# Nanobody mutants against a bacterial DUF86 domain-containing protein

The target was a bacterial DUF86 domain-containing protein.

Target sequence: MSERGDASVIDRKILDAASKLGDPYKVLNDTLKSYLIKRIVELTQIIRRFEKKYGVNFKEFEGRNLLDQLGHTWEVEEDYYEWDRAVTELERLEEILMELV

Starting nanobody, numbered sequentially along the chain: EVKLVESGGGLVQPGGSLRLSCAASGFSVRGFLMAWYRQTPGKQRDLVADINTDGRTNYGDSVKGRFTISRDNTKNTVYLQMNSLKPEDTAVYYCTAYLELRLLGKKYPWSWGQGTQVTVSS

Folding the sequences together gives this model.
Amino acid sequence: MSERGDASVIDRKILDAASKLGDPYKVLNDTLKSYLIKRIVELTQIIRRFEKKYGVNFKEFEGRNLLDQLGHTWEVEEDYYEWDRAVTELERLEEILMELV
Amino acid sequence: EVKLVESGGGLVQPGGSLRLSCAASGFSVRGFLMAWYRQTPGKQRDLVADINTDGRTNYGDSVKGRFTISRDNTKNTVYLQMNSLKPEDTAVYYCTAYLELRLLGKKYPWSWGQGTQVTVSS
């Protein structure tokens, strides 16, 4: 939810739109769950791609310091940061989803 | 709209066979663990079979060797082939989709079908 003023007008528009579809609480809750599920699937696919490429999960990649062992190439560094972002975001989204259930 | 529709149930004699179908719309079955459950009145739902995203399958002890779960990603449909049916297989059969929450180590059931009745009797 946003603060008053311009944010209050935006809140009203969202609630009004959701109310036209049904119970606005249920509509918004269902929409958020659908968004979270879609994002979790997308992030999981990214993570599985890196796991297949490097033969380990991210915890093992970091714990064995494979970035250093593989020579810090642009490719490996770029993969490491993208993989790290995906794992971090996935954990956050899974926690949010579980709070909604 | 996310939707799972079961079909193929009916009345069959002991020893008979049925093939259940679970047609999915609004999502791809490829991305989820898919499962069949069954429920008799007054009892909890029991796992019958599941098939994960890799195609690996798991079966309840009472149906192992008699039932086969499969997935056709081009038709976006999951099947349960039931052979050598017994009266104790009588139940409403439900198709469901699970999201595997890898970092929490949990499976989240996020869609269920309405069920299809299977009755095995003389």

All structures and binding outcomes were computed predictions, not measurements.

## 1. L104→K

The verdict on L104→K was reduced predicted binding. This CDR3 leucine had rested against target E94, E95 and M98, with a backbone hydrogen bond to E94. Despite the nearby acidic residues, the lysine mutant could not be placed reliably. The starting design remained the incumbent.

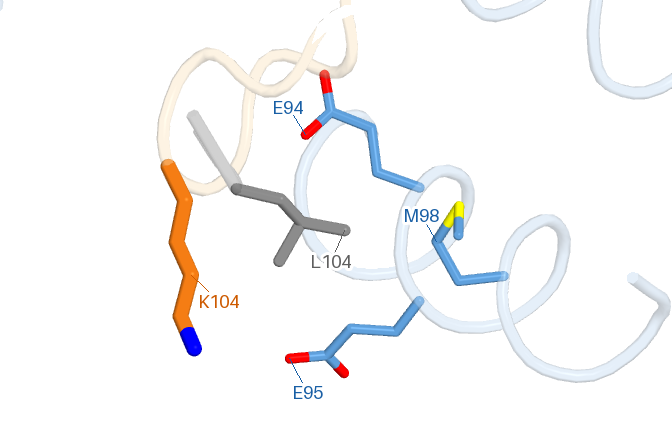
L104→K overlaid on the earlier pose, with the old side chain gray, the new one orange, and target E94, E95 and M98 blue. These views use one predicted model apiece and draw its polar contacts as dashes; some don't hold up in repeat predictions, and the text doesn't count them.

## 2. G31→N

G31→N left the nanobody a stronger predicted binder. The CDR1 glycine had made no lasting contact, whereas asparagine lay against target V41 and hydrogen-bonded to Q45, apparently engaging unused surface. Although binder L101 lost contact with target I40, this mutant became the incumbent.

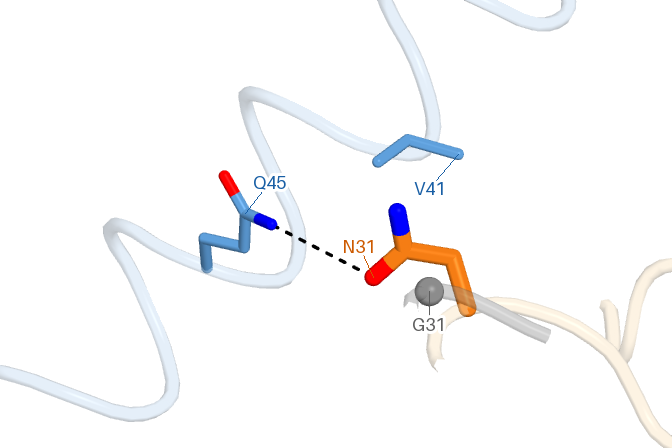
G31→N beside target V41 and Q45.

## 3. L101→N/R102→Q

With L101→N/R102→Q, predicted affinity fell sharply. In CDR3, L101 had contacted target E94 and M98, while R102 had formed a salt bridge with target E51. No dependable pose emerged, and losing either the nonpolar contact or the charge pair could have been responsible.

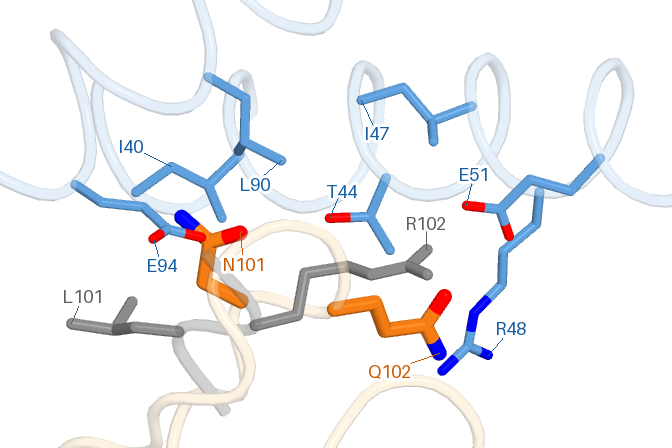
L101→N/R102→Q overlaid on the earlier pose, near target I40, R48, E51 and E94.

## 4. N31→L

The verdict on N31→L was essentially unchanged predicted binding. Leucine gave up the hydrogen bond but touched target V41 and Q45, and binder L101 regained target I40. Covering this patch seemed to matter more than polarity. The incumbent kept N31.

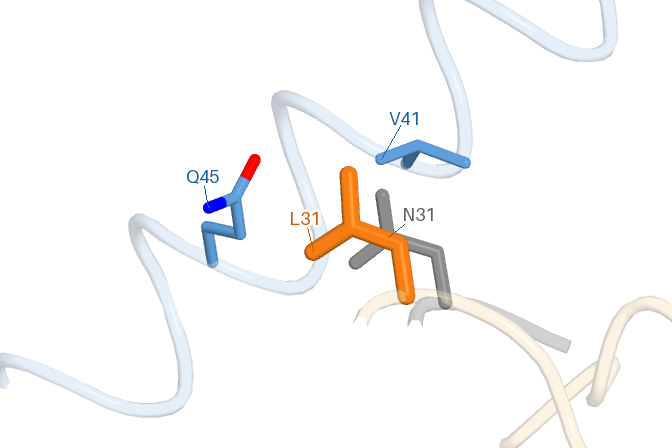
N31→L beside target V41 and Q45.

## 5. L103→K/K106→Y

L103→K/K106→Y left the nanobody a weaker predicted binder. L103 had nestled against target L90, E91 and E94, while K106 had only grazed target M98. Neither CDR3 replacement held a contact, and the binder shifted, drawing F32 and L99 off target I37.

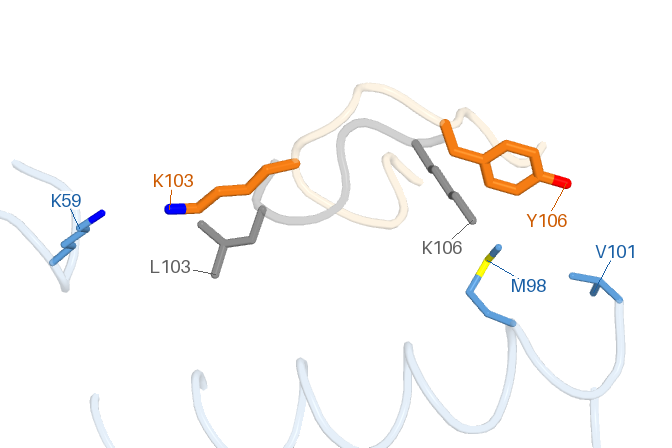
L103→K/K106→Y with the earlier binder overlaid on the new pose, near target K59, M98 and V101.

## 6. R102→H/L104→K

With R102→H/L104→K, predicted affinity fell. Histidine exchanged the salt bridge to target E51 for contact with L90, while lysine lost the leucine's packing and backbone hydrogen bond at target E94. Because L104→K had been unfavorable alone, it may have accounted for the decline.

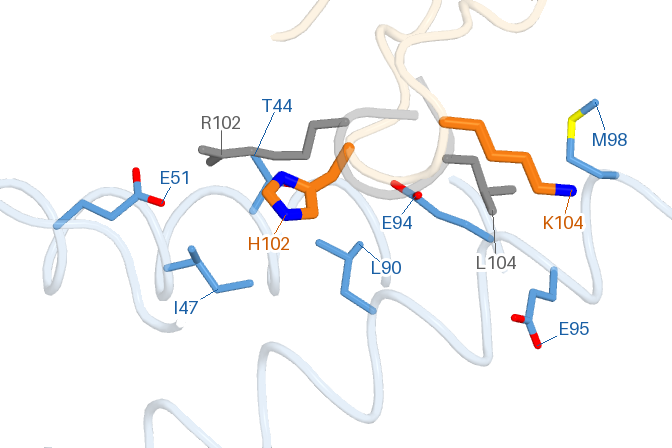
R102→H/L104→K near target E51, L90, E94 and E95.

## 7. D54→E/R102→I

The verdict on D54→E/R102→I was improved predicted binding. R102 had paired with target E51 but sat near the like-charged R48. Isoleucine instead met target T44, I47 and L90, keeping the backbone hydrogen bond to E94. In CDR2, a salt bridge to target R48 dwindled to a glancing contact. Nonpolar packing and reduced repulsion plausibly outweighed the lost charge pairs, although neither mutation was tested alone. Both entered the incumbent.

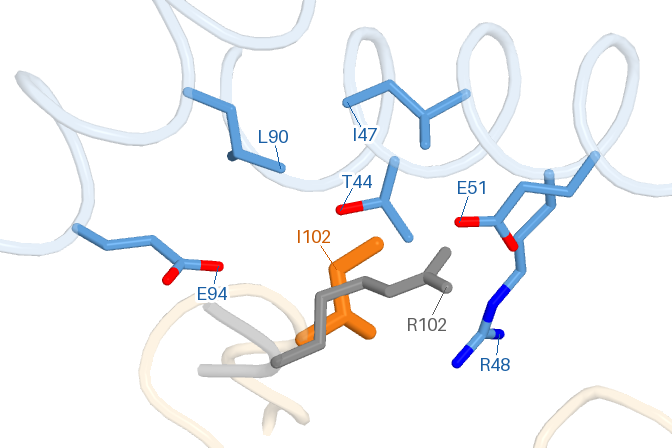
R102→I among target T44, I47, R48, E51, L90 and E94.

## 8. E100→G

E100→G left the nanobody a much weaker predicted binder. The CDR3 salt bridge to target R48 disappeared and the pose moved, separating binder N31 and F32 from target V41 and I37, respectively. Beyond removing a charge, glycine may have made the loop too flexible.

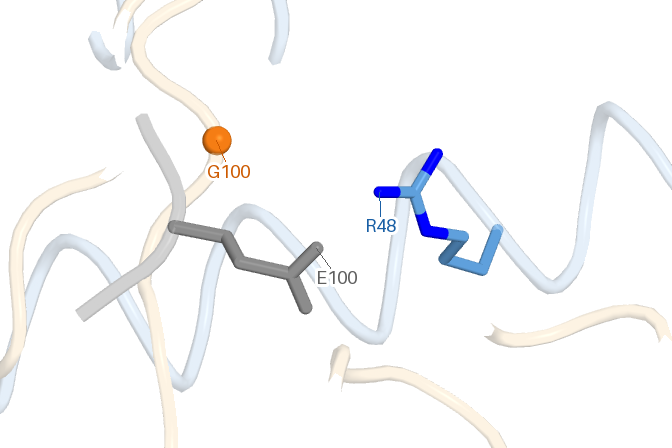
E100→G with target R48.

## 9. L101→H

With L101→H, predicted affinity fell steeply. Leucine had fitted among target I40, E94 and M98, whereas the mutant found no convincing pose. This largely nonpolar site presumably accommodated an aliphatic chain better than a polar ring.

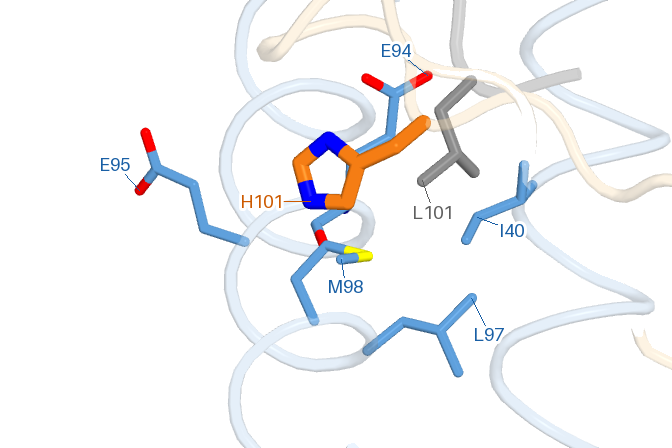
L101→H overlaid on the earlier pose, near target I40, E94, L97 and M98.

## 10. L101→R/L104→D

The verdict on L101→R/L104→D was greatly reduced predicted binding. Arginine retained target E94 but lost I40 and M98, aspartate made no persistent contact, and the binder shifted. Charge probably suited neither site, with aspartate also risking repulsion from target E94 and E95.

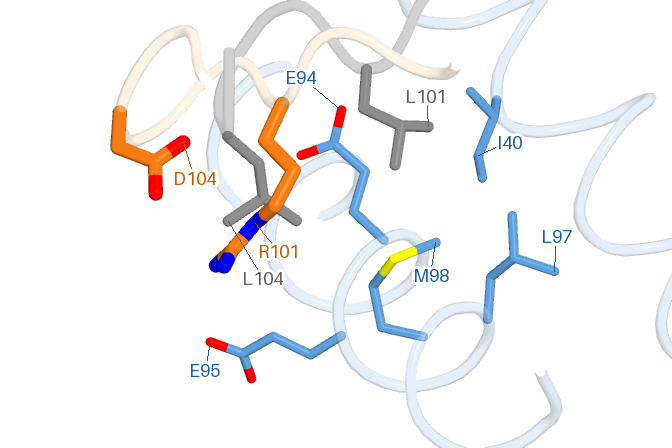
L101→R/L104→D near target I40, E94, E95 and M98.

## 11. E54→Q/I102→R

E54→Q/I102→R left the nanobody a weaker predicted binder. Glutamine gained a hydrogen bond to target R48. Arginine recovered the salt bridge to target E51, but again approached R48 and surrendered the packing against T44, I47 and L90. This supported a nonpolar preference at binder position 102 without isolating it.

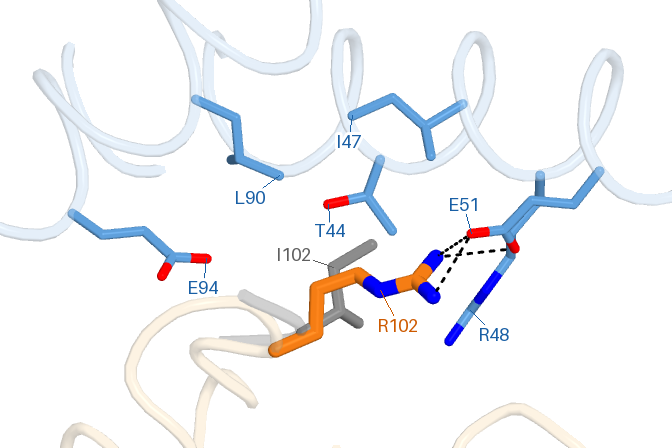
I102→R among target T44, I47, R48, E51, L90 and E94.

## 12. L101→Y/I102→N

With L101→Y/I102→N, predicted affinity fell markedly. The original pair had covered a surface including target I40, I47, L90 and M98, and the mutant's placement was uncertain. Tyrosine may have been too bulky, asparagine too polar, or both.

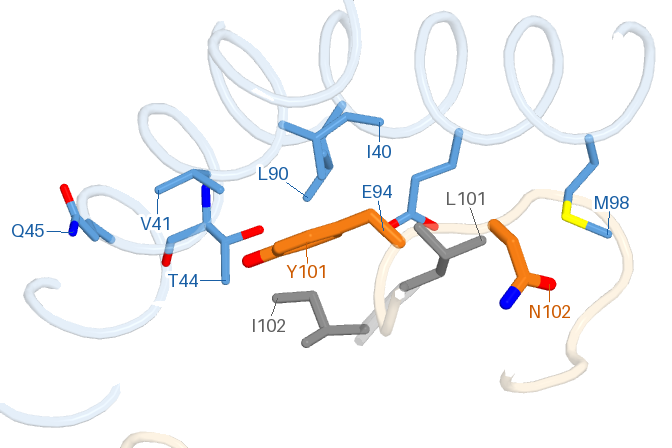
L101→Y/I102→N overlaid on the earlier pose, near target I40, T44, L90 and M98.

## 13. T53→Y/E100→S

The verdict on T53→Y/E100→S was roughly unchanged predicted binding. In CDR2, tyrosine replaced a hydrogen bond to target R48 with packing, while serine removed the CDR3 salt bridge to that residue. Either the bridge was dispensable or new contacts compensated, including binder F32 with target V41 and binder Y108 with target I37. The incumbent was retained.

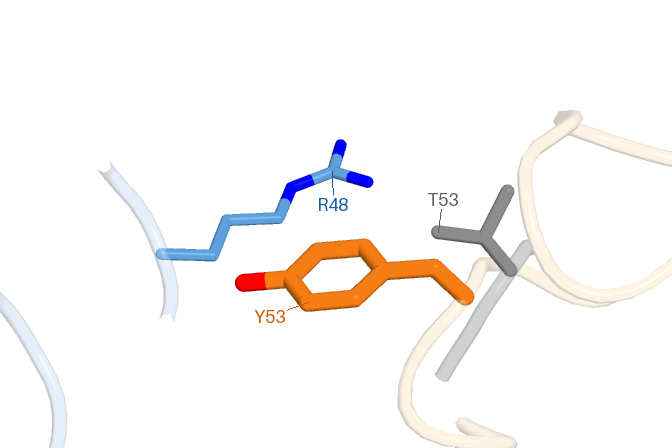
T53→Y beside target R48.

## 14. P109→L/W110→L

P109→L/W110→L left the nanobody a stronger predicted binder. Local contacts did not explain this: CDR3 position 109 stayed unengaged, and L110 only brushed target I37, where tryptophan had packed. Binder F32 and Y108 gained contacts with target V41 and I37, respectively, perhaps through an adjustment of the loop. Both mutations joined the incumbent.

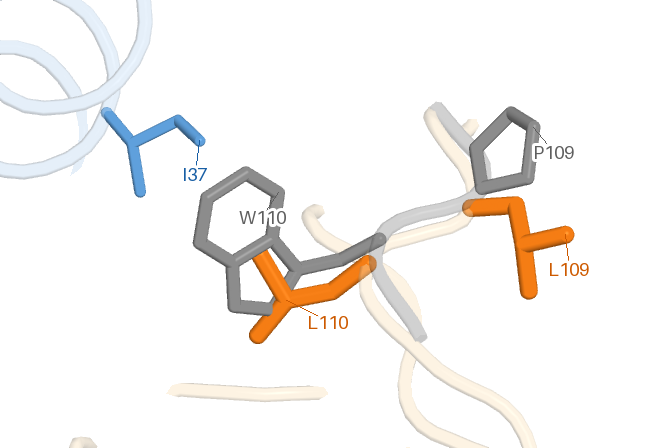
P109→L/W110→L near target I37.

## 15. L99→F/I102→Q

With L99→F/I102→Q, predicted affinity fell sharply. In CDR3, L99 had lain against target I37 and I40, and I102 against target T44 and L90. The mutant lacked a reliable pose, possibly through crowding by phenylalanine or the polarity of glutamine.

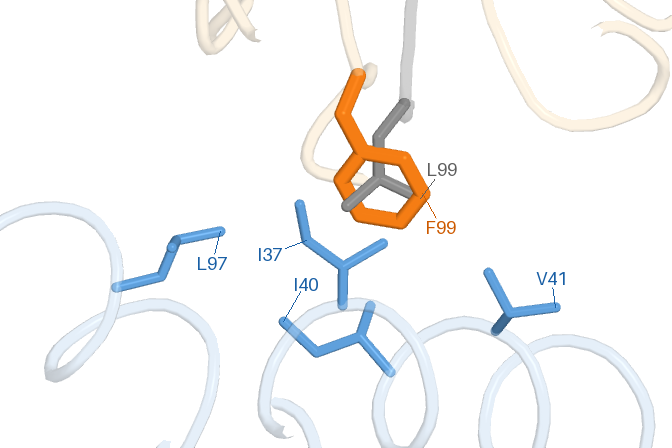
L99→F near target I37, I40, V41 and L97.

## 16. L103→N

The verdict on L103→N was reduced predicted binding. Leucine had spanned target V87, L90, E91 and E94. Asparagine kept the backbone hydrogen bond to E94 and added a hydrogen bond to the V87 backbone, but packed only against E91. The polar gain apparently did not repay the lost nonpolar coverage.

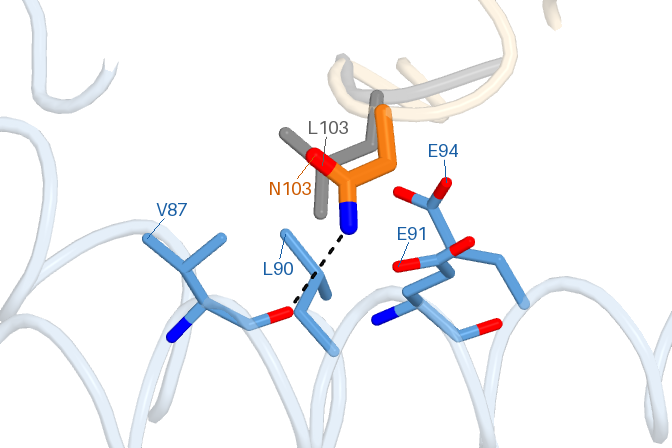
L103→N beside target V87, L90, E91 and E94.

## 17. L99→I/L101→K

L99→I/L101→K left the nanobody a far weaker predicted binder. The leucines had together covered target I37, I40, E94 and M98, and no trustworthy pose remained. Lysine was the likelier cause, given the sensitivity of binder position 101, but altered branching at 99 could have contributed.

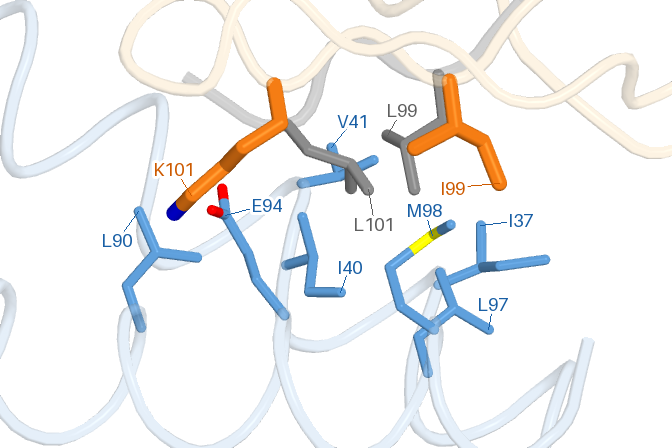
L99→I/L101→K overlaid on the earlier pose, near target I37, I40, E94 and M98.

## 18. K106→D

With K106→D, predicted affinity stayed about where it was. Both side chains merely skimmed target M98, suggesting a peripheral position tolerant of charge reversal, although binder L103 lost its packing against target E94. The incumbent kept K106.

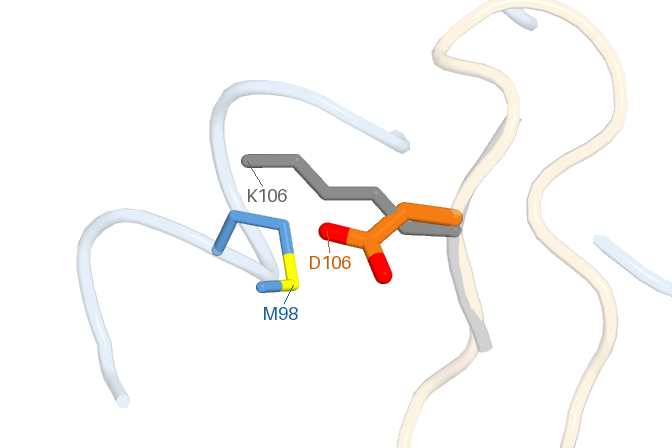
K106→D near target M98.

## 19. E54→I/L103→F

The verdict on E54→I/L103→F was reduced predicted binding. In this incumbent, E54 had lain along target R48 and formed a salt bridge with it, and isoleucine did neither. Phenylalanine kept target E91 and the backbone hydrogen bond but lost packing against V87, L90 and E94, suggesting a poor fit for the ring. Either loss could have mattered.

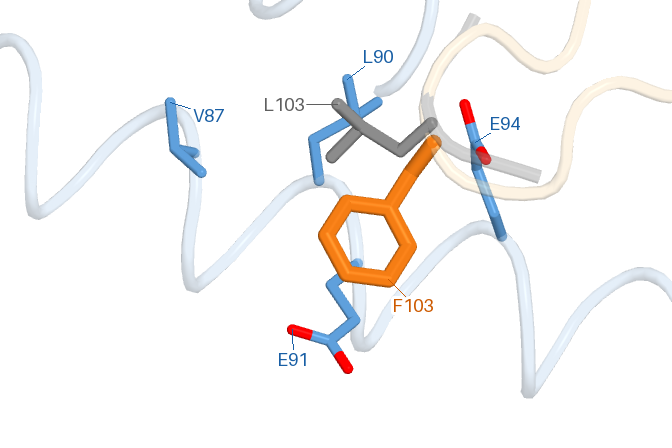
L103→F beside target V87, L90, E91 and E94.

## Final design and target preferences

The best design was mutant 14, which carried G31→N/D54→E/R102→I/P109→L/W110→L and was predicted to bind far better than the start, with a confidently modeled interface.

Final sequence: EVKLVESGGGLVQPGGSLRLSCAASGFSVRNFLMAWYRQTPGKQRDLVADINTEGRTNYGDSVKGRFTISRDNTKNTVYLQMNSLKPEDTAVYYCTAYLELILLGKKYLLSWGQGTQVTVSS

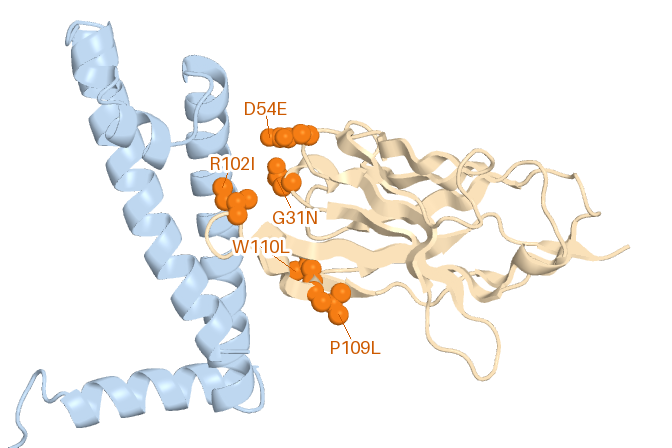
The final complex, with the target pale blue, the binder pale orange, and side chains differing from the start shown as orange spheres.

The predictions favored an aliphatic CDR3 laid across the target helices. Binder L99 and L101 covered target I37, I40 and M98, while binder I102 and L103 reached target T44, V87 and L90. Backbone hydrogen bonds linked binder positions 102–104 to target E94. Single mutations supported leucine at 101, 103 and 104, whereas the case for L99 and I102 rested on paired changes.

Around this core, the favored binder placed aromatic F32 against target I37 and V41, and Y108 against target I37, L97 and V101. Binder position 31 benefited from a side chain reaching target V41 and Q45, whether asparagine or leucine. Acidic E54 and E100 of the binder complemented target R48, though neither charge was shown to be essential, and binder L109 and L110 helped as a pair, perhaps indirectly.

The predictions disfavored glycine at binder position 100 and polar or charged replacements across 101–104, even beside target glutamates. Every mutant with an aromatic ring at 99, 101 or 103 also fared worse. Closely fitting nonpolar contact generally appeared more valuable here than an added salt bridge or hydrogen bond.